# A nanobody against a calponin-homology domain

The surface covered by this nanobody was a mostly helical face of a calponin-homology (CH) domain-containing protein from Hexacorallia. It combined exposed hydrophobic side chains with acidic residues and short loops. Every structure and every judgement about binding here was computed, and none was measured.

Target: MAFRPFHPSAADSKGKMASKWDKETARDICAWIQRATGESVPSDDPTSFAETLNDGQTLCKLANQIKPGAIKKINKMKMPFHKMENIGWFSDFLREYGVQAEYIFVTVDLYEKQNVPQVLIALKWLKIESEKKGVKL

Starting nanobody: DVQLQASGGGSVQAGGSLRLSCVASQNTSNFALLGWYRQVPGSQRERVALILGSIPYYAGSVEGRFTISRDNAKNSIYLQMNNLKPEDSAVYYCRAEVKLAYWGQGTQVTVSS

The two are predicted to dock like this:
């Protein structure tokens, strides 16, 4: 928060979301996700990025690659309740693993695409924190 | 920061009912996601019910028995739990999302057979 003095509301347009999309970070993070989980995630467009991650399954797999057993079960059903539960478990894992609160996202940032750049920021800092802890993926 | 205060837990016989309450320190009309979770020792917290906007969703294990609701005039969310079973015994936590997720302190529910 201290390093981002402007915080656009969740209702701010897709134009502001697209202007925040760091394609170079997204390519690095999507490559990292693929190495860890085997899942391909599009990197050039925040909407396609969010849609691919929308059910939270890939994110929960990533968490378990970083810390085995971190998420004890991953919902496989594609109903909204199950998707939001997976996302919430991953978001909680971020805080528990040591990602600072200002870099964490909440469920609606991903599930409703209210702040997809924040999801990318969270994954960047998760990668940084995992590397500090000696995790090699 | 949002503070959440959970209450309404207790002991009840199987088949009984309890109503959990969670009072927020701030206006609940701005919360995008509100929910109730439960946890038994050694297990991951599991989501029991949530409200996304005005739409409630339930875990399959509680659907038809539990009802989540909210009263913005009282800055509160509720979980009405009917037909309770021993497997519903847990610490129940409310959770709210604004910019961050916020948790209540938990309230114990014990269901005896």
């Amino acid at each position: 928060m201290a390093f981002r003095p402007f915080h656009p509301s969740a209702a701010d347009s897709k134009g502001k979301m697209a202007s925040k999309w760091d394609k170079e970070t997204a390519r690095d993070i999507c490559a990292w996700i693929q190495r860890a989980t085997g899942e391909s995630v599009p990197s050039d467009d925040p909407t396609s990025f969010a849609e691919t991650l929308n059910d939270g399954q890939t994110l929960c797999k990533l968490a378990n690659q970083i810390k085995p057993g971190a998420i004890k079960k991953i919902n496989k059903m594609k109903m909204p309740f199950h998707k939001m539960e997976n996302i919430g478990w991953f978001s909680d894992f971020l805080r528990e693993y040591g990602v600072q609160a200002e870099y964490i996202f909440v469920t609606v940032d991903l599930y409703e695409k209210q702040n997809v750049p924040q999801v990318l920021i969270a994954l960047k800092w998760l990668k940084i924190e995992s590397e500090k802890k000696g995790v090699k993926l | 920061d949002v503070q959440l205060q959970a209450s309404g837990g207790g002991s009840v016989q199987a088949g009984g009912s309890l109503r959990l309450s969670c009072v927020a320190s701030q206006n609940t009309s701005n919360f995008a996601l509100l929910g109730w979770y439960r946890q038994v020792p050694g297990s991951q917290r599991e989501r029991v019910a949530l409200i996304l906007g005005s739409i409630p969703y339930y875990a399959g294990s509680v659907e038809g028995r539990f009802t989540i609701s909210r009263d913005n005039a009282k800055n509160s969310i509720y979980l009405q739990m009917n037909n309770l079973k021993p497997e519903d015994s847990a610490v129940y936590y409310c959770r709210a999302e604004v910019k961050l997720a916020y948790w209540g302190q938990g309230t114990q529910v014990t269901v005896s057979s």

Numbering runs sequentially along each chain and follows no antibody scheme. All mutations were in the binder, and each round was built on and compared with the working design, the highest-scoring sequence up to that point.

## The target's Ala101 and Asp92

Round 1 made L100Y in CDR3 and scored about level with the starting design. Leu100 had rested against the target's Ala101, and the larger tyrosine reached Glu102 as well. The extra contact brought no clear gain, so leucine stayed.

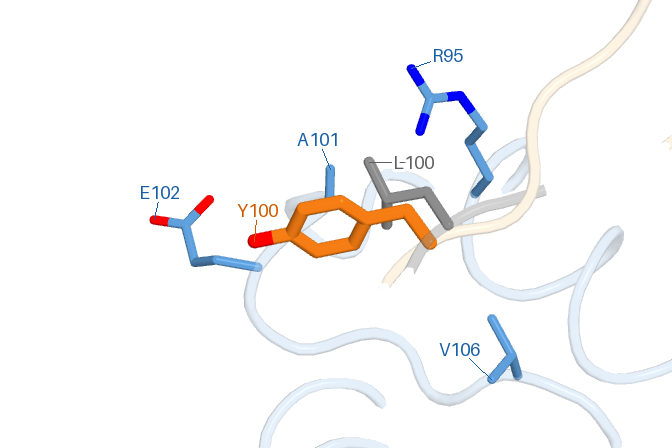
L100Y near the target's Arg95, Ala101, Glu102 and Val106, with the old side chain gray, the new one orange and target residues blue. Throughout, dashed lines are the polar contacts of just the one model drawn; the text follows the consensus of the predictions, so the two can differ.

Round 2, R95Y in CDR3, also left the score essentially unchanged. The binder's Arg95 had formed a salt bridge with the target's Asp92, whereas tyrosine only grazed Thr107. Binder Leu100 lost its contact, and framework Arg45 came near the target's own Arg95, a like charge. Framework Arg47 perhaps compensated by packing on Met84 and hydrogen-bonding to Thr107. The mutation was not kept.

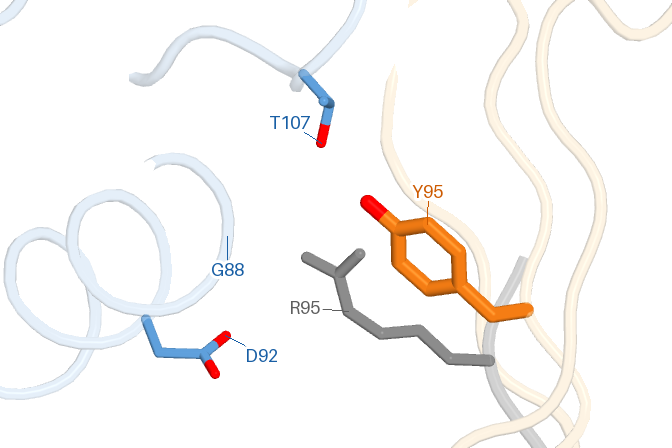
R95Y beside the target's Gly88, Asp92 and Thr107.

## The Phe81 patch and the Thr107 region

Round 3 paired Y57E with K99R and scored below the working design. Tyr57 in CDR2 had covered the target's Pro80, Phe81 and Met84, while Lys99 in CDR3 just brushed Val106. The variant could not be docked with confidence. A carboxylate would be a poor match for that hydrophobic patch, though neither mutation was tested alone.

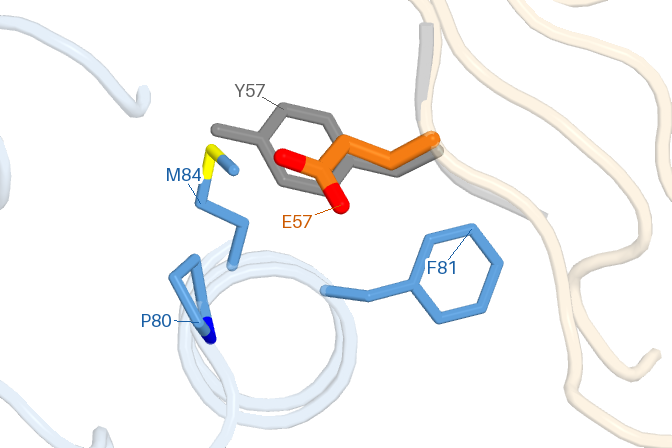
Y57E at the target's Pro80, Phe81 and Met84.

In round 4, A59W with E97Y was far inferior by the score. Ala59 in CDR2 had sat against the target's Phe81. Glu97 in CDR3 had packed on Val106 and Thr107 and hydrogen-bonded to both the backbone and side chain of Thr107. No reliable pose emerged, possibly because of crowding by two large rings or loss of those bonds.

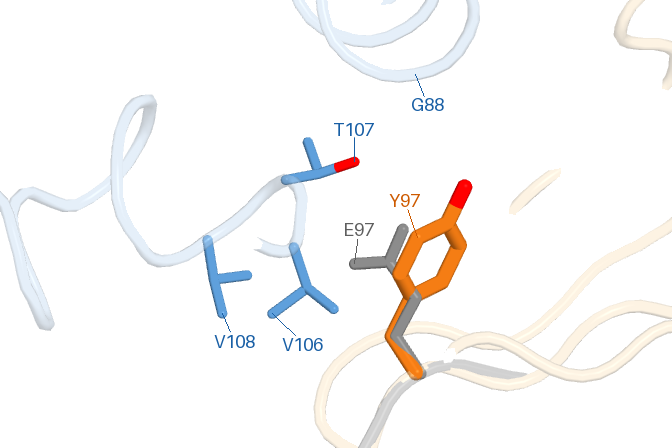
E97Y laid onto the earlier design's pose, with the target's Gly88, Val106, Thr107 and Val108.

Y57M and E97Q, in round 5, scored far below the working design, and the binder's placement was again uncertain. Methionine lacks the flat ring that had covered the Phe81 patch. Glutamine keeps glutamate's shape but swaps an accepting oxygen for a donor and loses the charge, which may have weakened the modelled bonds to Thr107.

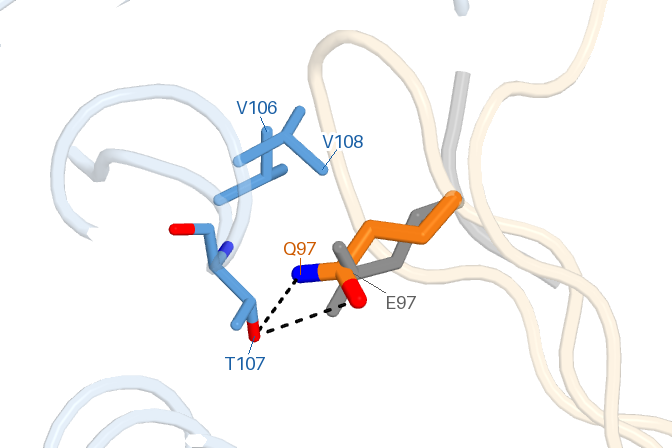
E97Q near the target's Val106, Thr107 and Val108.

Round 6 made A32T in CDR1, which was superior by the score. Alanine and threonine both packed on the target's Val108. The branched side chain may have fitted that valine more snugly, although no new partner appeared to explain the gain. Thr32 entered the working design.

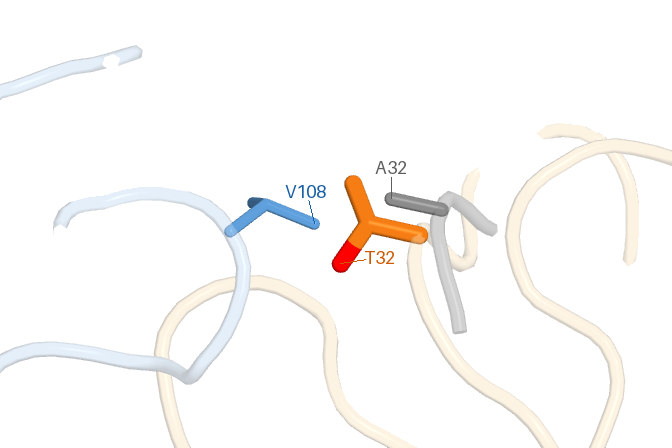
A32T against the target's Val108.

Round 7 combined Y58D with E97V and scored far lower, leaving no dependable model of the complex. Tyr58 in CDR2 had only skimmed the target's Phe81, while valine at 97 could not reproduce glutamate's hydrogen bonds to Thr107. That makes E97V the likelier cause, but Y58D could have disturbed the binder's own structure.

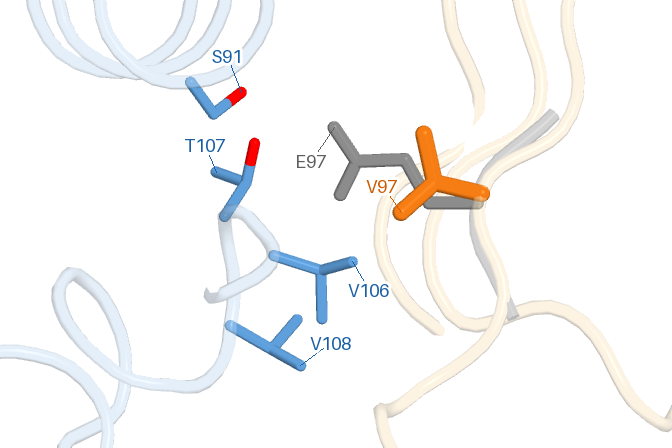
E97V laid onto the earlier design's pose, with the target's Ser91, Val106, Thr107 and Val108.

## Around Glu112, Phe81 and Ala101

L52R and V98L, in round 8, scored far above the working design. Leu52 in CDR2 had packed on the target's Met84, Tyr111 and Glu112. Arginine instead lay against Val108 and formed a salt bridge with Glu112, giving that acid a complementary partner. Position 98 in CDR3 made only glancing contact with Val106 before and after. The contacts point toward Arg52, without separating the two mutations, and both were carried forward.

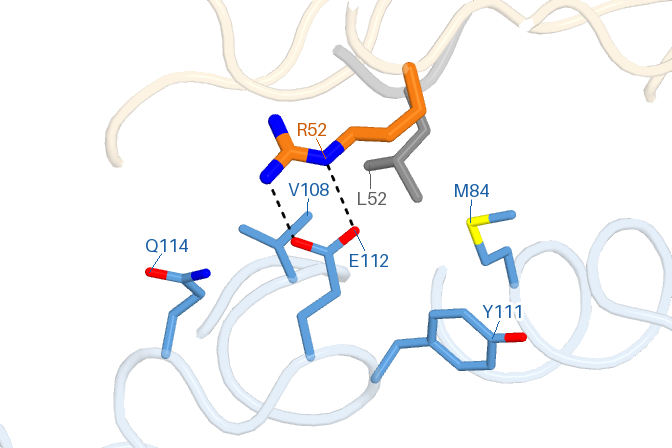
L52R among the target's Met84, Val108, Tyr111, Glu112 and Gln114.

Round 9 introduced Y58L and A59Y and proved far inferior by the score, with no well-defined pose. Tyr58 had been at the fringe of the target's Phe81, and Ala59 directly against it. As in round 4, an aromatic ring at 59 may have needed more room than was available.

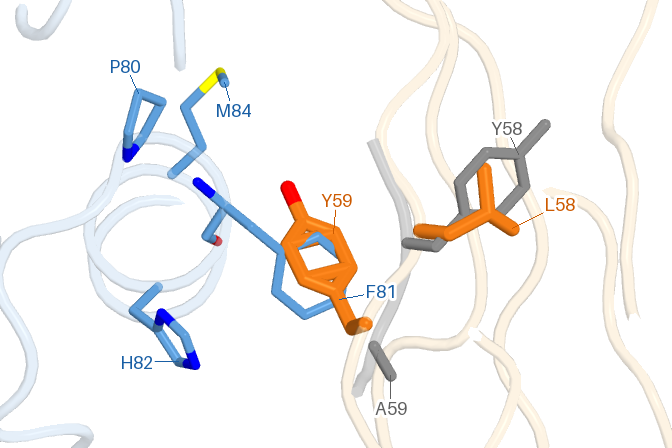
A59Y and Y58L laid onto the earlier design's pose, with the target's Pro80, Phe81, His82 and Met84.

In round 10, P56I with K99R scored above the working design. Neither proline nor isoleucine at CDR2 position 56 touched the target consistently. Lys99, by then resting on the target's Pro5, gave way to an arginine hydrogen-bonded to the backbone of Ala101, a natural role for a long hydrogen-bond donor. Framework Gln44 also gained packing on Lys73, and Arg52 shifted from Val108 to Met84. Both mutations were kept. K99R had also featured in round 3, which strengthens the suspicion against Y57E there.

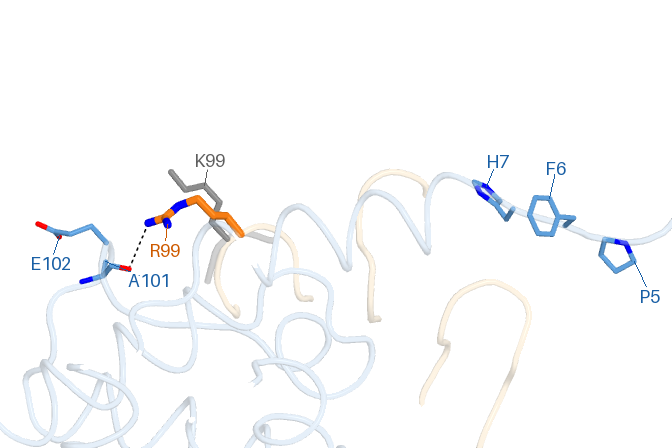
K99R near the target's Pro5, Phe6, His7, Ala101 and Glu102.

Round 11, Y57F with E97Q, scored far lower, and the prediction settled on no trustworthy pose. Phenylalanine retained a ring suited to Pro80, Phe81 and Met84, so altered bonding to Thr107 is a plausible cause. The missing tyrosine hydroxyl could also have mattered.

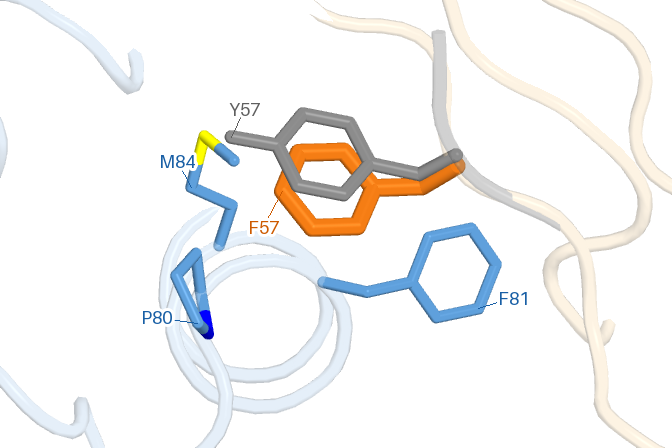
Y57F laid onto the earlier design's pose, with the target's Pro80, Phe81 and Met84.

R52K and R99V made round 12 far inferior by the score. Lys52 preserved the Met84 contact and the Glu112 salt bridge, and also packed on Glu112. Val99 lay against the target's Phe3 and Arg4 and could not replace arginine's bond to Ala101. Binder Gln44 also let go of Lys73. A positive charge at 52 was evidently not enough by itself.

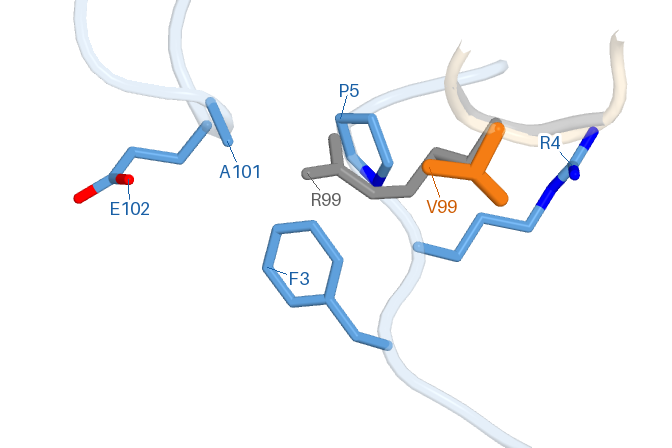
R99V with the target's Phe3, Arg4, Pro5, Ala101 and Glu102.

## From Val108 to Met84

Round 13 made L33I and L100G and scored far below the working design. CDR1 position 33 moved its packing from the target's Thr107 to Val108. Leu100 had by then covered Ala101 and Ile104, whereas glycine hardly reached Val106. Binder Arg52 gained packing on Glu112, but Arg99 lost its hydrogen bond and Gln44 its Lys73 contact. Glycine may have both stripped hydrophobic cover and loosened CDR3.

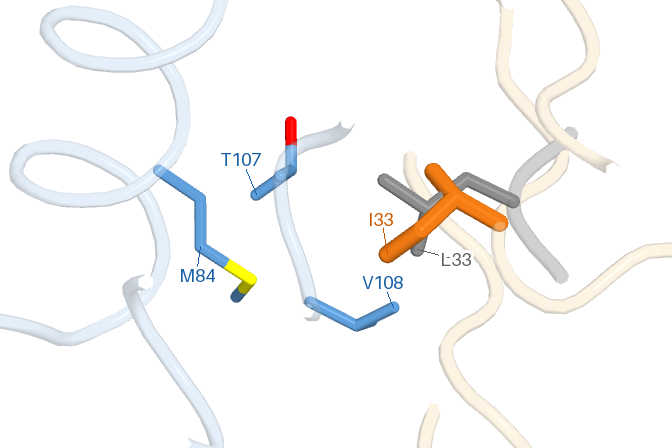
L33I near the target's Met84, Thr107 and Val108.

T32S with R95D, in round 14, was far inferior by the score and yielded no convincing complex. Serine removed a methyl group from the residue facing Val108, and aspartate put an acid where arginine had paired with the target's Asp92. Since tyrosine had been tolerated at binder position 95, repulsion is a better explanation than loss of the salt bridge alone.

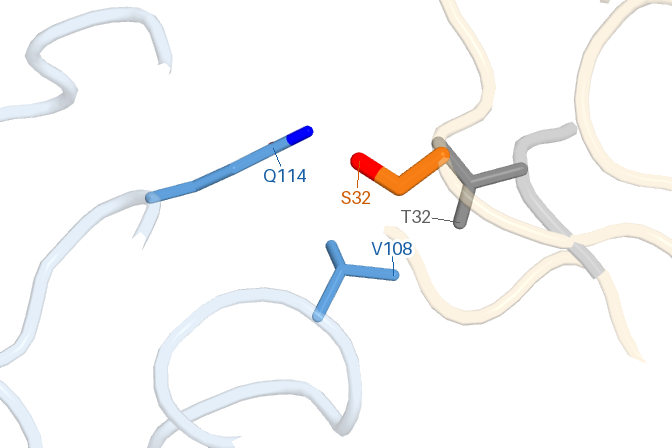
T32S beside the target's Val108 and Gln114.

Round 15 combined R52V with A59L and scored below the working design. Val52 still touched the target's Met84 but gave up the Glu112 salt bridge. Leu59 packed on Phe81 as alanine had, while binder Leu50 lost contact with Met84. Either the missing charge pair or the added bulk could account for the decline.

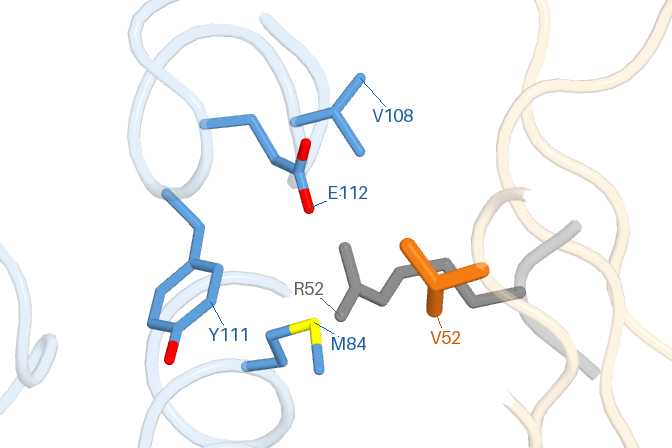
R52V among the target's Met84, Val108, Tyr111 and Glu112.

In round 16, Y57F with R99K scored far lower, and the binder's position was unresolved. The mutations removed the hydroxyl from the ring on the Phe81 patch and replaced the arginine bonded to Ala101. Earlier designs had docked with Lys99, which casts suspicion on Phe57, though its contacts do not explain why a hydroxyl would matter.

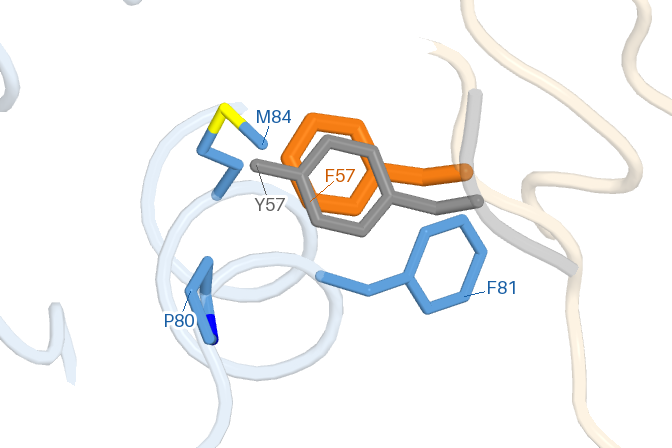
Y57F at the target's Pro80, Phe81 and Met84.

## The complete interface

The round 10 design was the best overall, carrying A32T, L52R, P56I, V98L and K99R. It scored far above the start, and its interface was predicted with confidence.

Final nanobody: DVQLQASGGGSVQAGGSLRLSCVASQNTSNFTLLGWYRQVPGSQRERVALIRGSIIYYAGSVEGRFTISRDNAKNSIYLQMNNLKPEDSAVYYCRAELRLAYWGQGTQVTVSS

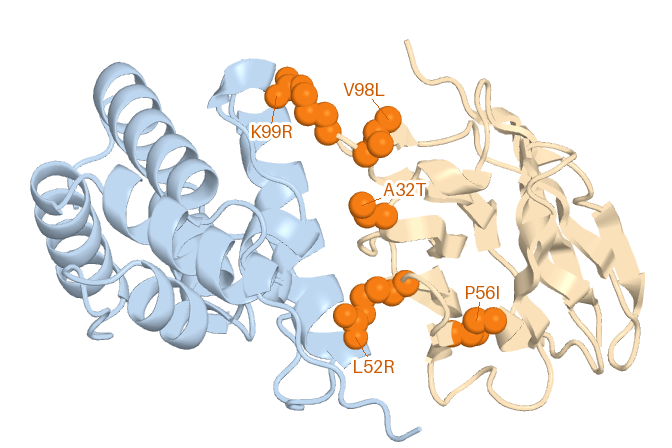
The final complex, with the target pale blue, the binder pale orange and side chains that differ from the start as orange spheres.

## What this target wants

The predictions favor hydrophobic cover for the target's Pro80, Phe81 and Met84, supplied by binder Leu50, Tyr57 and a small Ala59. They also favor Glu97 hydrogen-bonded to Thr107, with Leu33 alongside and Thr32 against Val108. Around these, the preferred design used Arg52 for the target's Glu112, Arg99 for the Ala101 backbone, and a bulky Leu100 over Ala101 and Ile104. Binder Arg95 paired with Asp92, though tyrosine scored similarly. Framework Gly42, Gln44, Arg45 and Arg47, never mutated, extended the interface to the target's Lys72, Lys73, Glu85 and Trp89.

The predictions argue against replacing Tyr57 or Glu97, even conservatively, and against an aromatic at 59, an acid at 95 or glycine at 100. Each of those warnings came from paired mutations, so the individual contributions remain inferences.